User: The target is a phage tail protein from Eubacteriales.

Target sequence: MNKDKMILKDNTTIELEAGASLSNIQVAAADRAGMVAIWKKMTADNLSSVQIQTGAGLTVGTYTDLVLVSETSAVSSDGSVLTSYRFREKTDEEKRLDALEEGQEVLNGAVDDLGKATSDLADQIGGEQ

Starting nanobody: QVQLQESGGGLVQAGGSLRLSCAASGRTFSNLSTGWFRQAPGKEREFVTAINGGGDNTNYADSVKGRFTISRDNAKNTAYLQMNSLKPEDTAVYYCAGVGFFSILAEEDVVYWGQGTQVTVSS

Predicted complex (target, then binder):
Amino acid sequence: MNKDKMILKDNTTIELEAGASLSNIQVAAADRAGMVAIWKKMTADNLSSVQIQTGAGLTVGTYTDLVLVSETSAVSSDGSVLTSYRFREKTDEEKRLDALEEGQEVLNGAVDDLGKATSDLADQIGGEQ
Amino acid sequence: QVQLQESGGGLVQAGGSLRLSCAASGRTFSNLSTGWFRQAPGKEREFVTAINGGGDNTNYADSVKGRFTISRDNAKNTAYLQMNSLKPEDTAVYYCAGVGFFSILAEEDVVYWGQGTQVTVSS
Repeated sequence: MNKDKMILKDNTTIELEAGASLSNIQVAAADRAGMVAIWKKMTADNLSSVQIQTGAGLTVGTYTDLVLVSETSAVSSDGSVLTSYRFREKTDEEKRLDALEEGQEVLNGAVDDLGKATSDLADQIGGEQ
Repeated sequence: QVQLQESGGGLVQAGGSLRLSCAASGRTFSNLSTGWFRQAPGKEREFVTAINGGGDNTNYADSVKGRFTISRDNAKNTAYLQMNSLKPEDTAVYYCAGVGFFSILAEEDVVYWGQGTQVTVSS
């Protein structure tokens, strides 16, 4: 029986021990180094597009902009690691705040451009530096 | 701790075939995606192919599609690379690689490396 899978934006595919709920995604690793390698893939960019598929390849969840809420790892005596990840989706408010922050970056760029144009004009008019 | 050991390299004529094996130590082989990288003299190590722990997902570099086949036998803790229709440009040291996820792997994604086995394809 093939395991369920979590597919990240960069097409990294992680086999799941449990995946019925975003609040309890479980992943096994052979050791701590393996666990860290998996954890390093859980970036905001990779979590911006996530699919959950059954072992048979049926997509049962499609998410944008997942937030990693927490992770808990249990290390067994043989060195293997079972990690439980808790994810949630961004709220409408978080999405609006992201859009406002993007707009502020555009405005800051425009202010910088205007500042340069103003400085260039001042140099031309009065004060050849 | 996972240890990987390649075998099956050697000298073969162009058009010929070889099968490489990667034996893994440890009880967690079925949780480990396994793949192969190769490094020709004077070149950077490059991705060849990978197979996920369950064996139901594979991918291949374009240069080897249709000629190479990756498989695994989890009961034997072993992955295999069947190389057919070999060309002189396939000459390289082949490294078995492992990590706990499946993708087209960058070298920095790999957690477990084998020692490498030489494959030489004569014209």

Nothing here is measured in a lab; every structure and outcome is a computed prediction.

What do Thr28→Gly and Tyr112→Trp do to the nanobody?

Reply: The variant ranks far lower, so the starting design remains the template. Binder Thr28 originally rests against target Ala30, and binder Tyr112 hydrogen-bonds to target Asp31. Losing either contact could matter, but the variant cannot be placed reliably.

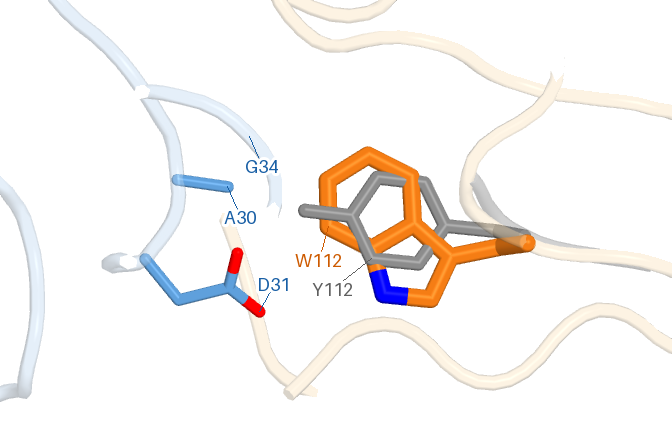
Tyr112→Trp overlaid on the earlier pose, with the old side chain gray, the new one orange and target Ala30, Asp31 and Gly34 blue. Only one of the repeated predictions is pictured each time, with dashes for its possible hydrogen bonds; a bond that most other predictions lack is treated as absent in the text.

User: What about Asn31→Tyr with Asn57→Ser?

Reply: Computed binding goes up, and both edits enter the template. Binder position 31, in CDR1, trades a hydrogen bond to target Lys3 for packing against target Ala28, Ala29, Ala30 and Ser80. Position 57 only grazes target Lys5 either way. A ring covering those small side chains is the likelier cause, though it is not tested alone.

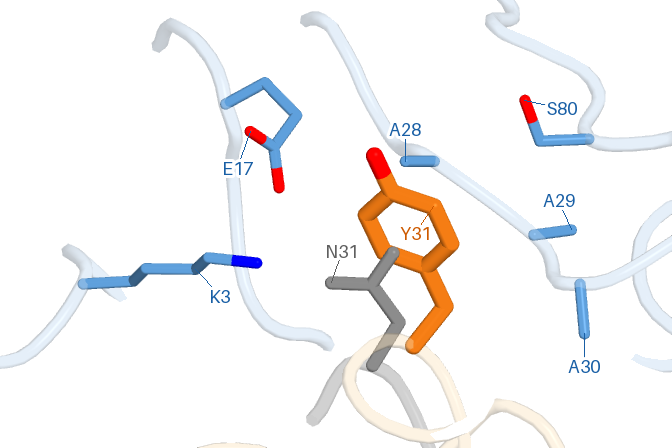
Asn31→Tyr with target Lys3, Ala28, Ala29, Ala30 and Ser80.

User: And Tyr31→Trp with Phe101→Arg?

Reply: This pair is computed to be strongly unfavorable. Trp31 covers the same patch as tyrosine. In CDR3, however, Phe101 lies against target Thr12, Ala37, Ile38 and Lys41, whereas Arg101 moves away to pair with target Glu15, near the target's positive Lys3. Vacating a largely nonpolar site may cost more than the salt bridge returns.

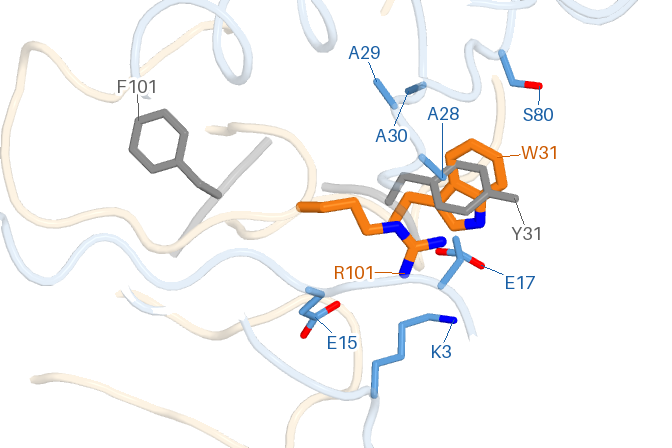
Phe101→Arg and Tyr31→Trp with target Lys3, Glu15, Ala28 and Ala30.

User: How do Asp56→Phe and Tyr112→Phe fare?

Reply: They rank far below the template. Phenylalanine can supply neither Asp56's salt bridge to target Lys5 nor Tyr112's hydrogen bonds to target Asp31 and the Gly34 backbone. Those losses are plausible causes, but the new binding arrangement is too uncertain to describe.

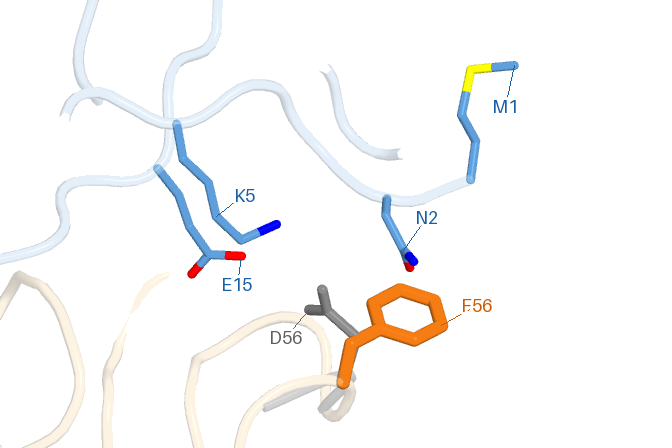
Asp56→Phe overlaid on the earlier pose, with target Asn2, Lys5 and Glu15.

User: What happens with Gly54→Asn and Phe101→Val?

Reply: Computed binding goes down. Binder position 54 gives up its backbone hydrogen bond to target Glu15 and bonds to the backbone of target Met1, while neighboring CDR2 contacts also disappear. Val101 reaches target Ile14 and Ile38 but misses the rest of phenylalanine's site. Either edit could be responsible.

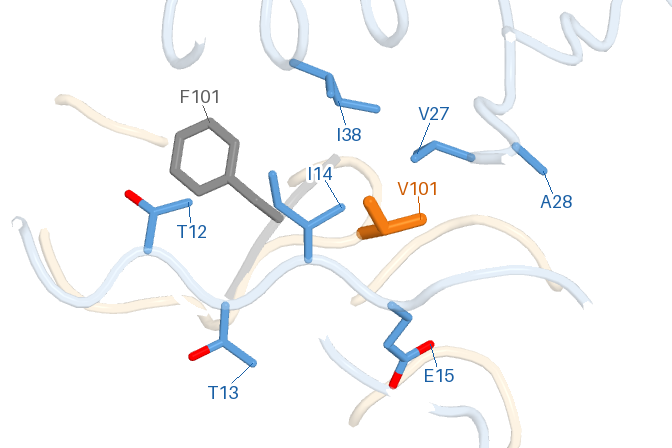
Phe101→Val with target Thr12, Ile14 and Ile38.

User: What about Ser33→Thr, Gly54→Ser, Gly100→Ala and Tyr112→Arg together?

Reply: This variant ranks higher and becomes the template. Ser54 keeps the backbone bond to target Glu15 and adds one through its hydroxyl. Ala100 settles against target Gly34 and Ile38, where glycine hardly reaches. Arg112 replaces tyrosine's hydrogen bonds and packing with a salt bridge to target Asp31, and binder position 33 makes no lasting contact. The additions seem chemically well matched, but none can be credited alone.

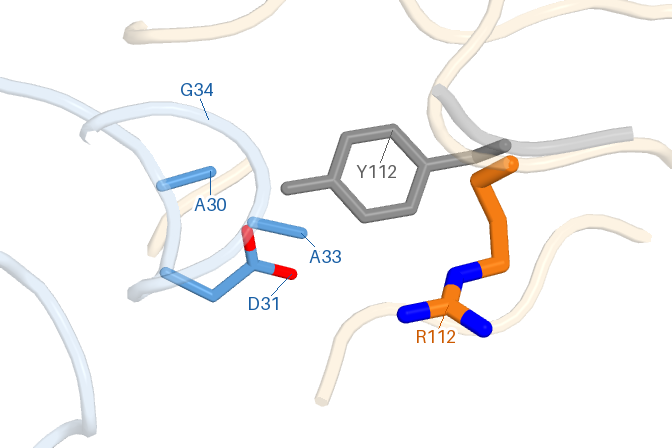
Tyr112→Arg with target Asp31, Ala33 and Gly34.

User: And Tyr31→Arg, Asn52→Ser, Phe102→Val and Ser103→Ala?

Reply: The combination is computed to be unfavorable. Arg31 loses target Ser80, and Val102 keeps the backbone bond to target Thr13 without phenylalanine's packing. Ser52 gains a hydrogen bond to target Glu15, but binder Gly53 loses its own, and Asp56's salt bridge breaks. Position 103 stays peripheral. Thinner packing and a disturbed CDR2 may both contribute.

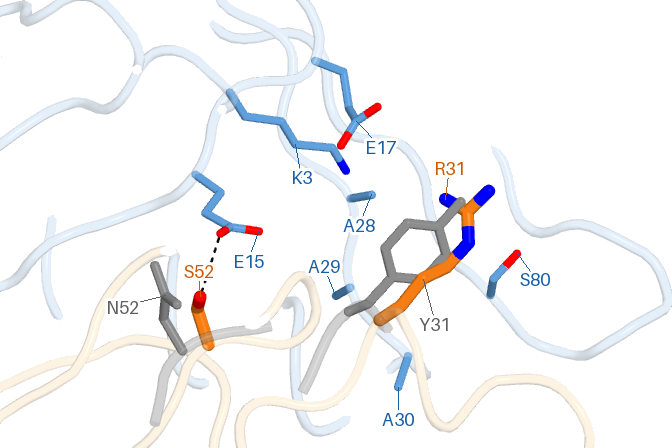
Tyr31→Arg and Asn52→Ser with target Glu15, Ala28, Ala30 and Ser80.

User: What do Tyr31→Met and Phe101→Trp give?

Reply: Computed binding goes down sharply. Met31 touches the same target residues as tyrosine, and Trp101 retains target Thr12, Ala37 and Lys41 while adding Ile38. The contacts do not explain the drop.

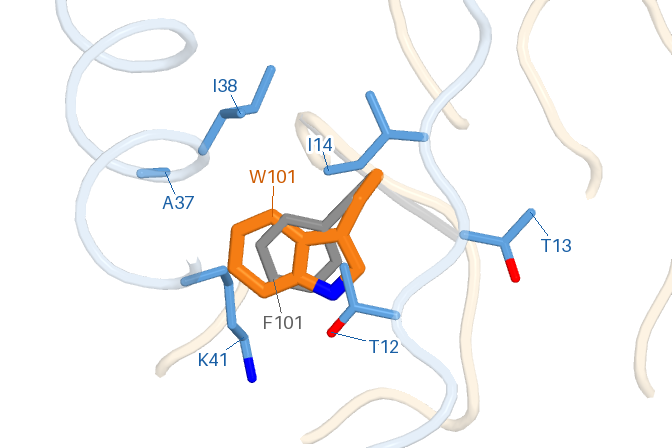
Phe101→Trp with target Thr12, Ala37, Ile38 and Lys41.

User: How about Phe101→Glu with Phe102→Ile?

Reply: The variant ranks far lower. It has no dependable placement on the target, so its contacts are unknown. Both CDR3 rings are gone, and a carboxylate probably suits the nonpolar surface around target Ala37 poorly, even with Lys41 nearby.

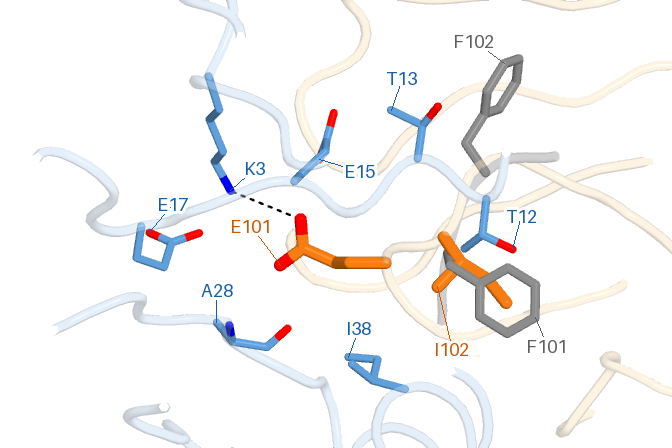
Phe101→Glu and Phe102→Ile with target Thr12, Thr13 and Ile38.

User: What follows from Tyr31→Ser, Ser54→Gly, Ser57→Asn and Arg112→Tyr?

Reply: Together they are computed to be strongly unfavorable. Ser31 only brushes the target's alanine patch, and Gly54 no longer bonds to target Glu15. Tyr112 swaps the salt bridge with target Asp31 for a hydrogen bond and packing, while position 57 remains marginal. Three edits restore starting residues and the other removes a ring, so the drop plausibly reflects earlier gains being undone.

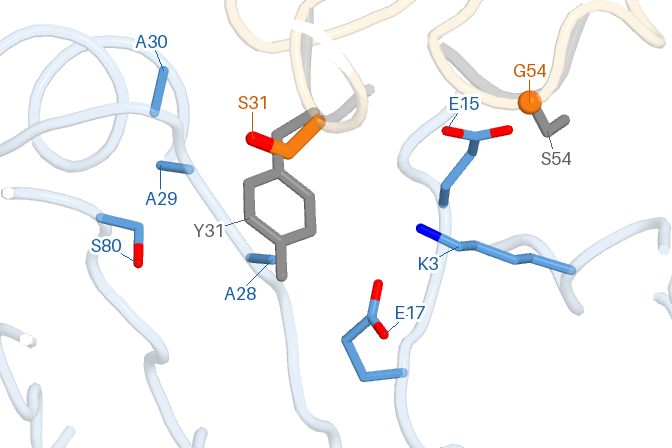
Tyr31→Ser and Ser54→Gly with target Glu15, Ala28, Ala29 and Ala30.

User: And Asp56→Val with Asp109→Gly?

Reply: Computed binding goes down steeply. Val56 leans on target Met1 and Asn2 but cannot pair with Lys5, and binder Gly53 and Ser54 lose their bonds to target Glu15. Gly109 gives up only a faint contact with target Lys41, which makes the CDR2 change the likelier cause.

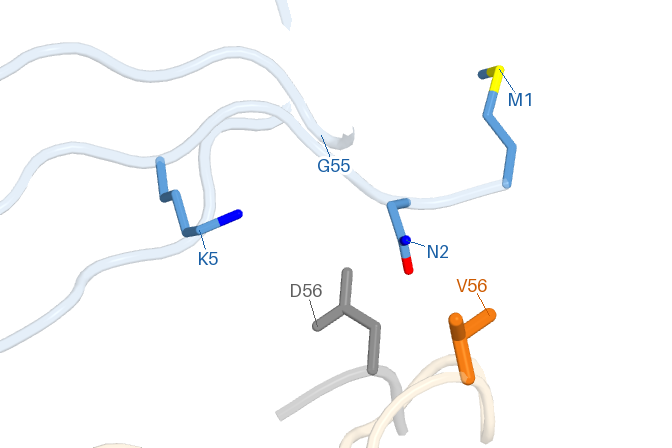
Asp56→Val with target Met1, Asn2 and Lys5.

User: Where do Phe102→Leu and Ser103→Tyr land?

Reply: They rank far lower. Leu102 holds the backbone bond to target Thr13 but stops packing against it, while Tyr103 gains contact with target Asn11. Binder Gly53 and Ser54 again let go of target Glu15, suggesting that CDR3 edits can shift how CDR2 sits.

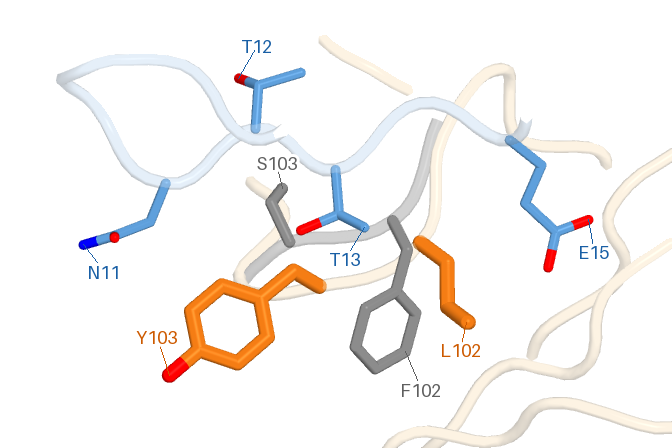
Phe102→Leu and Ser103→Tyr with target Asn11, Thr13 and Glu15.

User: What about Tyr31→His, Gly53→Ala, Ser54→Glu and Ser57→Asp?

Reply: This set is computed to be very unfavorable. His31 misses target Ser80, Asp57 makes no stable contact, and Ala53 preserves the backbone bond to target Glu15. Glu54 forms a salt bridge with target Lys3 but puts a negative charge beside Glu15 in place of serine's hydroxyl. That repulsion may add to the cost of lost packing.

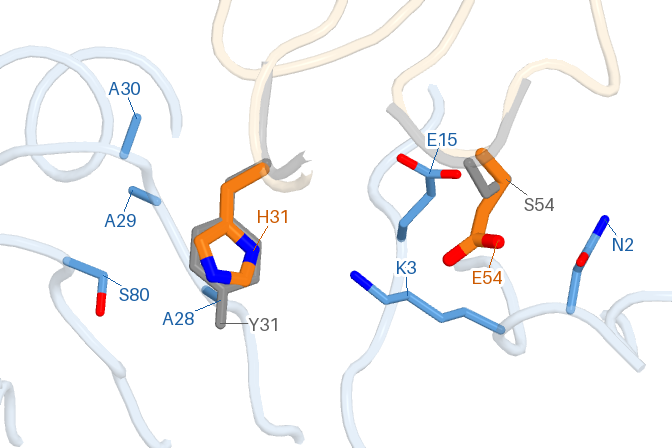
Tyr31→His and Ser54→Glu with target Lys3, Glu15, Ala30 and Ser80.

User: How do Asp56→Asn and Asp109→Glu compare with the template?

Reply: They rank lower. Asn56 hydrogen-bonds to target Asn2 and forfeits the salt bridge to Lys5, while Glu109 gains one to target Lys41. Since asparagine is about aspartate's size, this hints that the charge at binder position 56 matters.

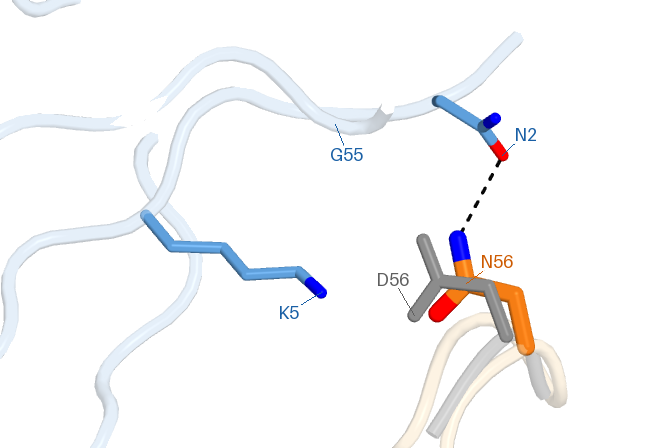
Asp56→Asn with target Asn2, Lys5 and Gly55.

User: And Thr34→Ile with Ala106→Arg?

Reply: The pair is computed to be favorable and joins the template. Binder position 34 has no persistent target contact before or after. Arg106 approaches the similarly charged target Lys41, where alanine makes no stable contact. Nothing in these contacts accounts for the gain.

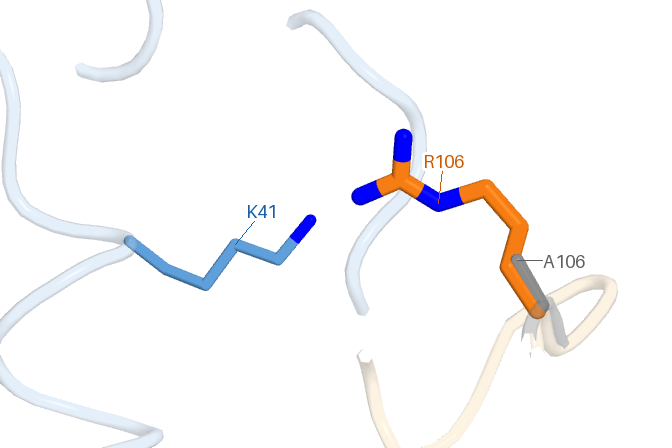
Ala106→Arg with target Lys41.

User: What do Asn52→His and Asp56→Phe do?

Reply: Computed binding goes down a long way. His52 lies against target Glu15 as asparagine does, but Phe56 exchanges the salt bridge to target Lys5 for packing against Asn2. The backbone bonds from binder Gly53 and Ser54 to Glu15 also vanish, perhaps because the bulkier side chains displace the loop.

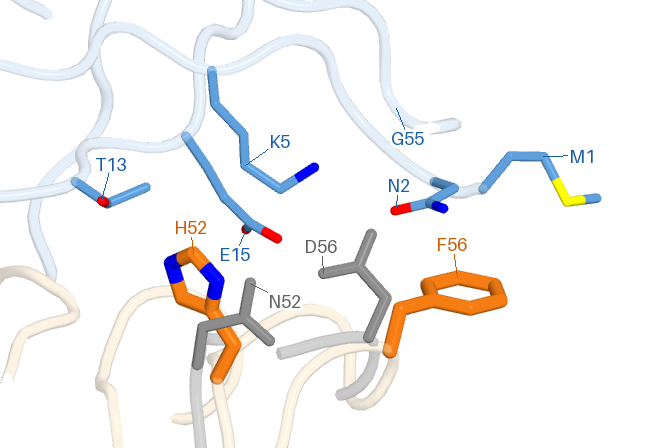
Asp56→Phe and Asn52→His with target Asn2, Lys5 and Glu15.

User: Which design is best overall, and what does this target want from a binder?

Reply: The best carries Asn31→Tyr, Ser33→Thr, Thr34→Ile, Gly54→Ser, Asn57→Ser, Gly100→Ala, Ala106→Arg and Tyr112→Arg. It ranks far higher than the start, with a confidently predicted interface.

Final sequence: QVQLQESGGGLVQAGGSLRLSCAASGRTFSYLTIGWFRQAPGKEREFVTAINGSGDSTNYADSVKGRFTISRDNAKNTAYLQMNSLKPEDTAVYYCAGVAFFSILREEDVVRWGQGTQVTVSS

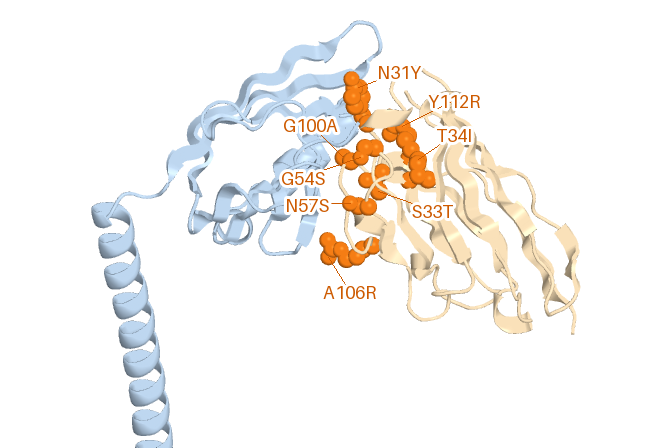
The final complex, with the target pale blue, the binder pale orange and side chains that differ from the start as orange spheres.

Because edits always come in groups, preferences at single positions are inferences. The predictions favor three aromatic residues on the binder: Tyr31 over target Ala28 to Ala30 and Ser80, Phe101 against target Thr12, Ala37 and Lys41, and Phe102 along target Thr13, where the backbones also pair. Small, nonpolar Ala100 fits against target Gly34 and Ile38.

In CDR2, they favor compact Gly53 and Ser54 bonding to target Glu15, and negative Asp56 facing target Lys5. At binder position 112 they lean toward a side chain that can bond to target Asp31, although Arg112's salt bridge is not among the final design's contacts.

The predictions disfavor variants that replace those three rings, even with other aromatics, remove the charge at position 56, or crowd target Glu15 with bulk or another acid. New salt bridges elsewhere do not rescue such variants.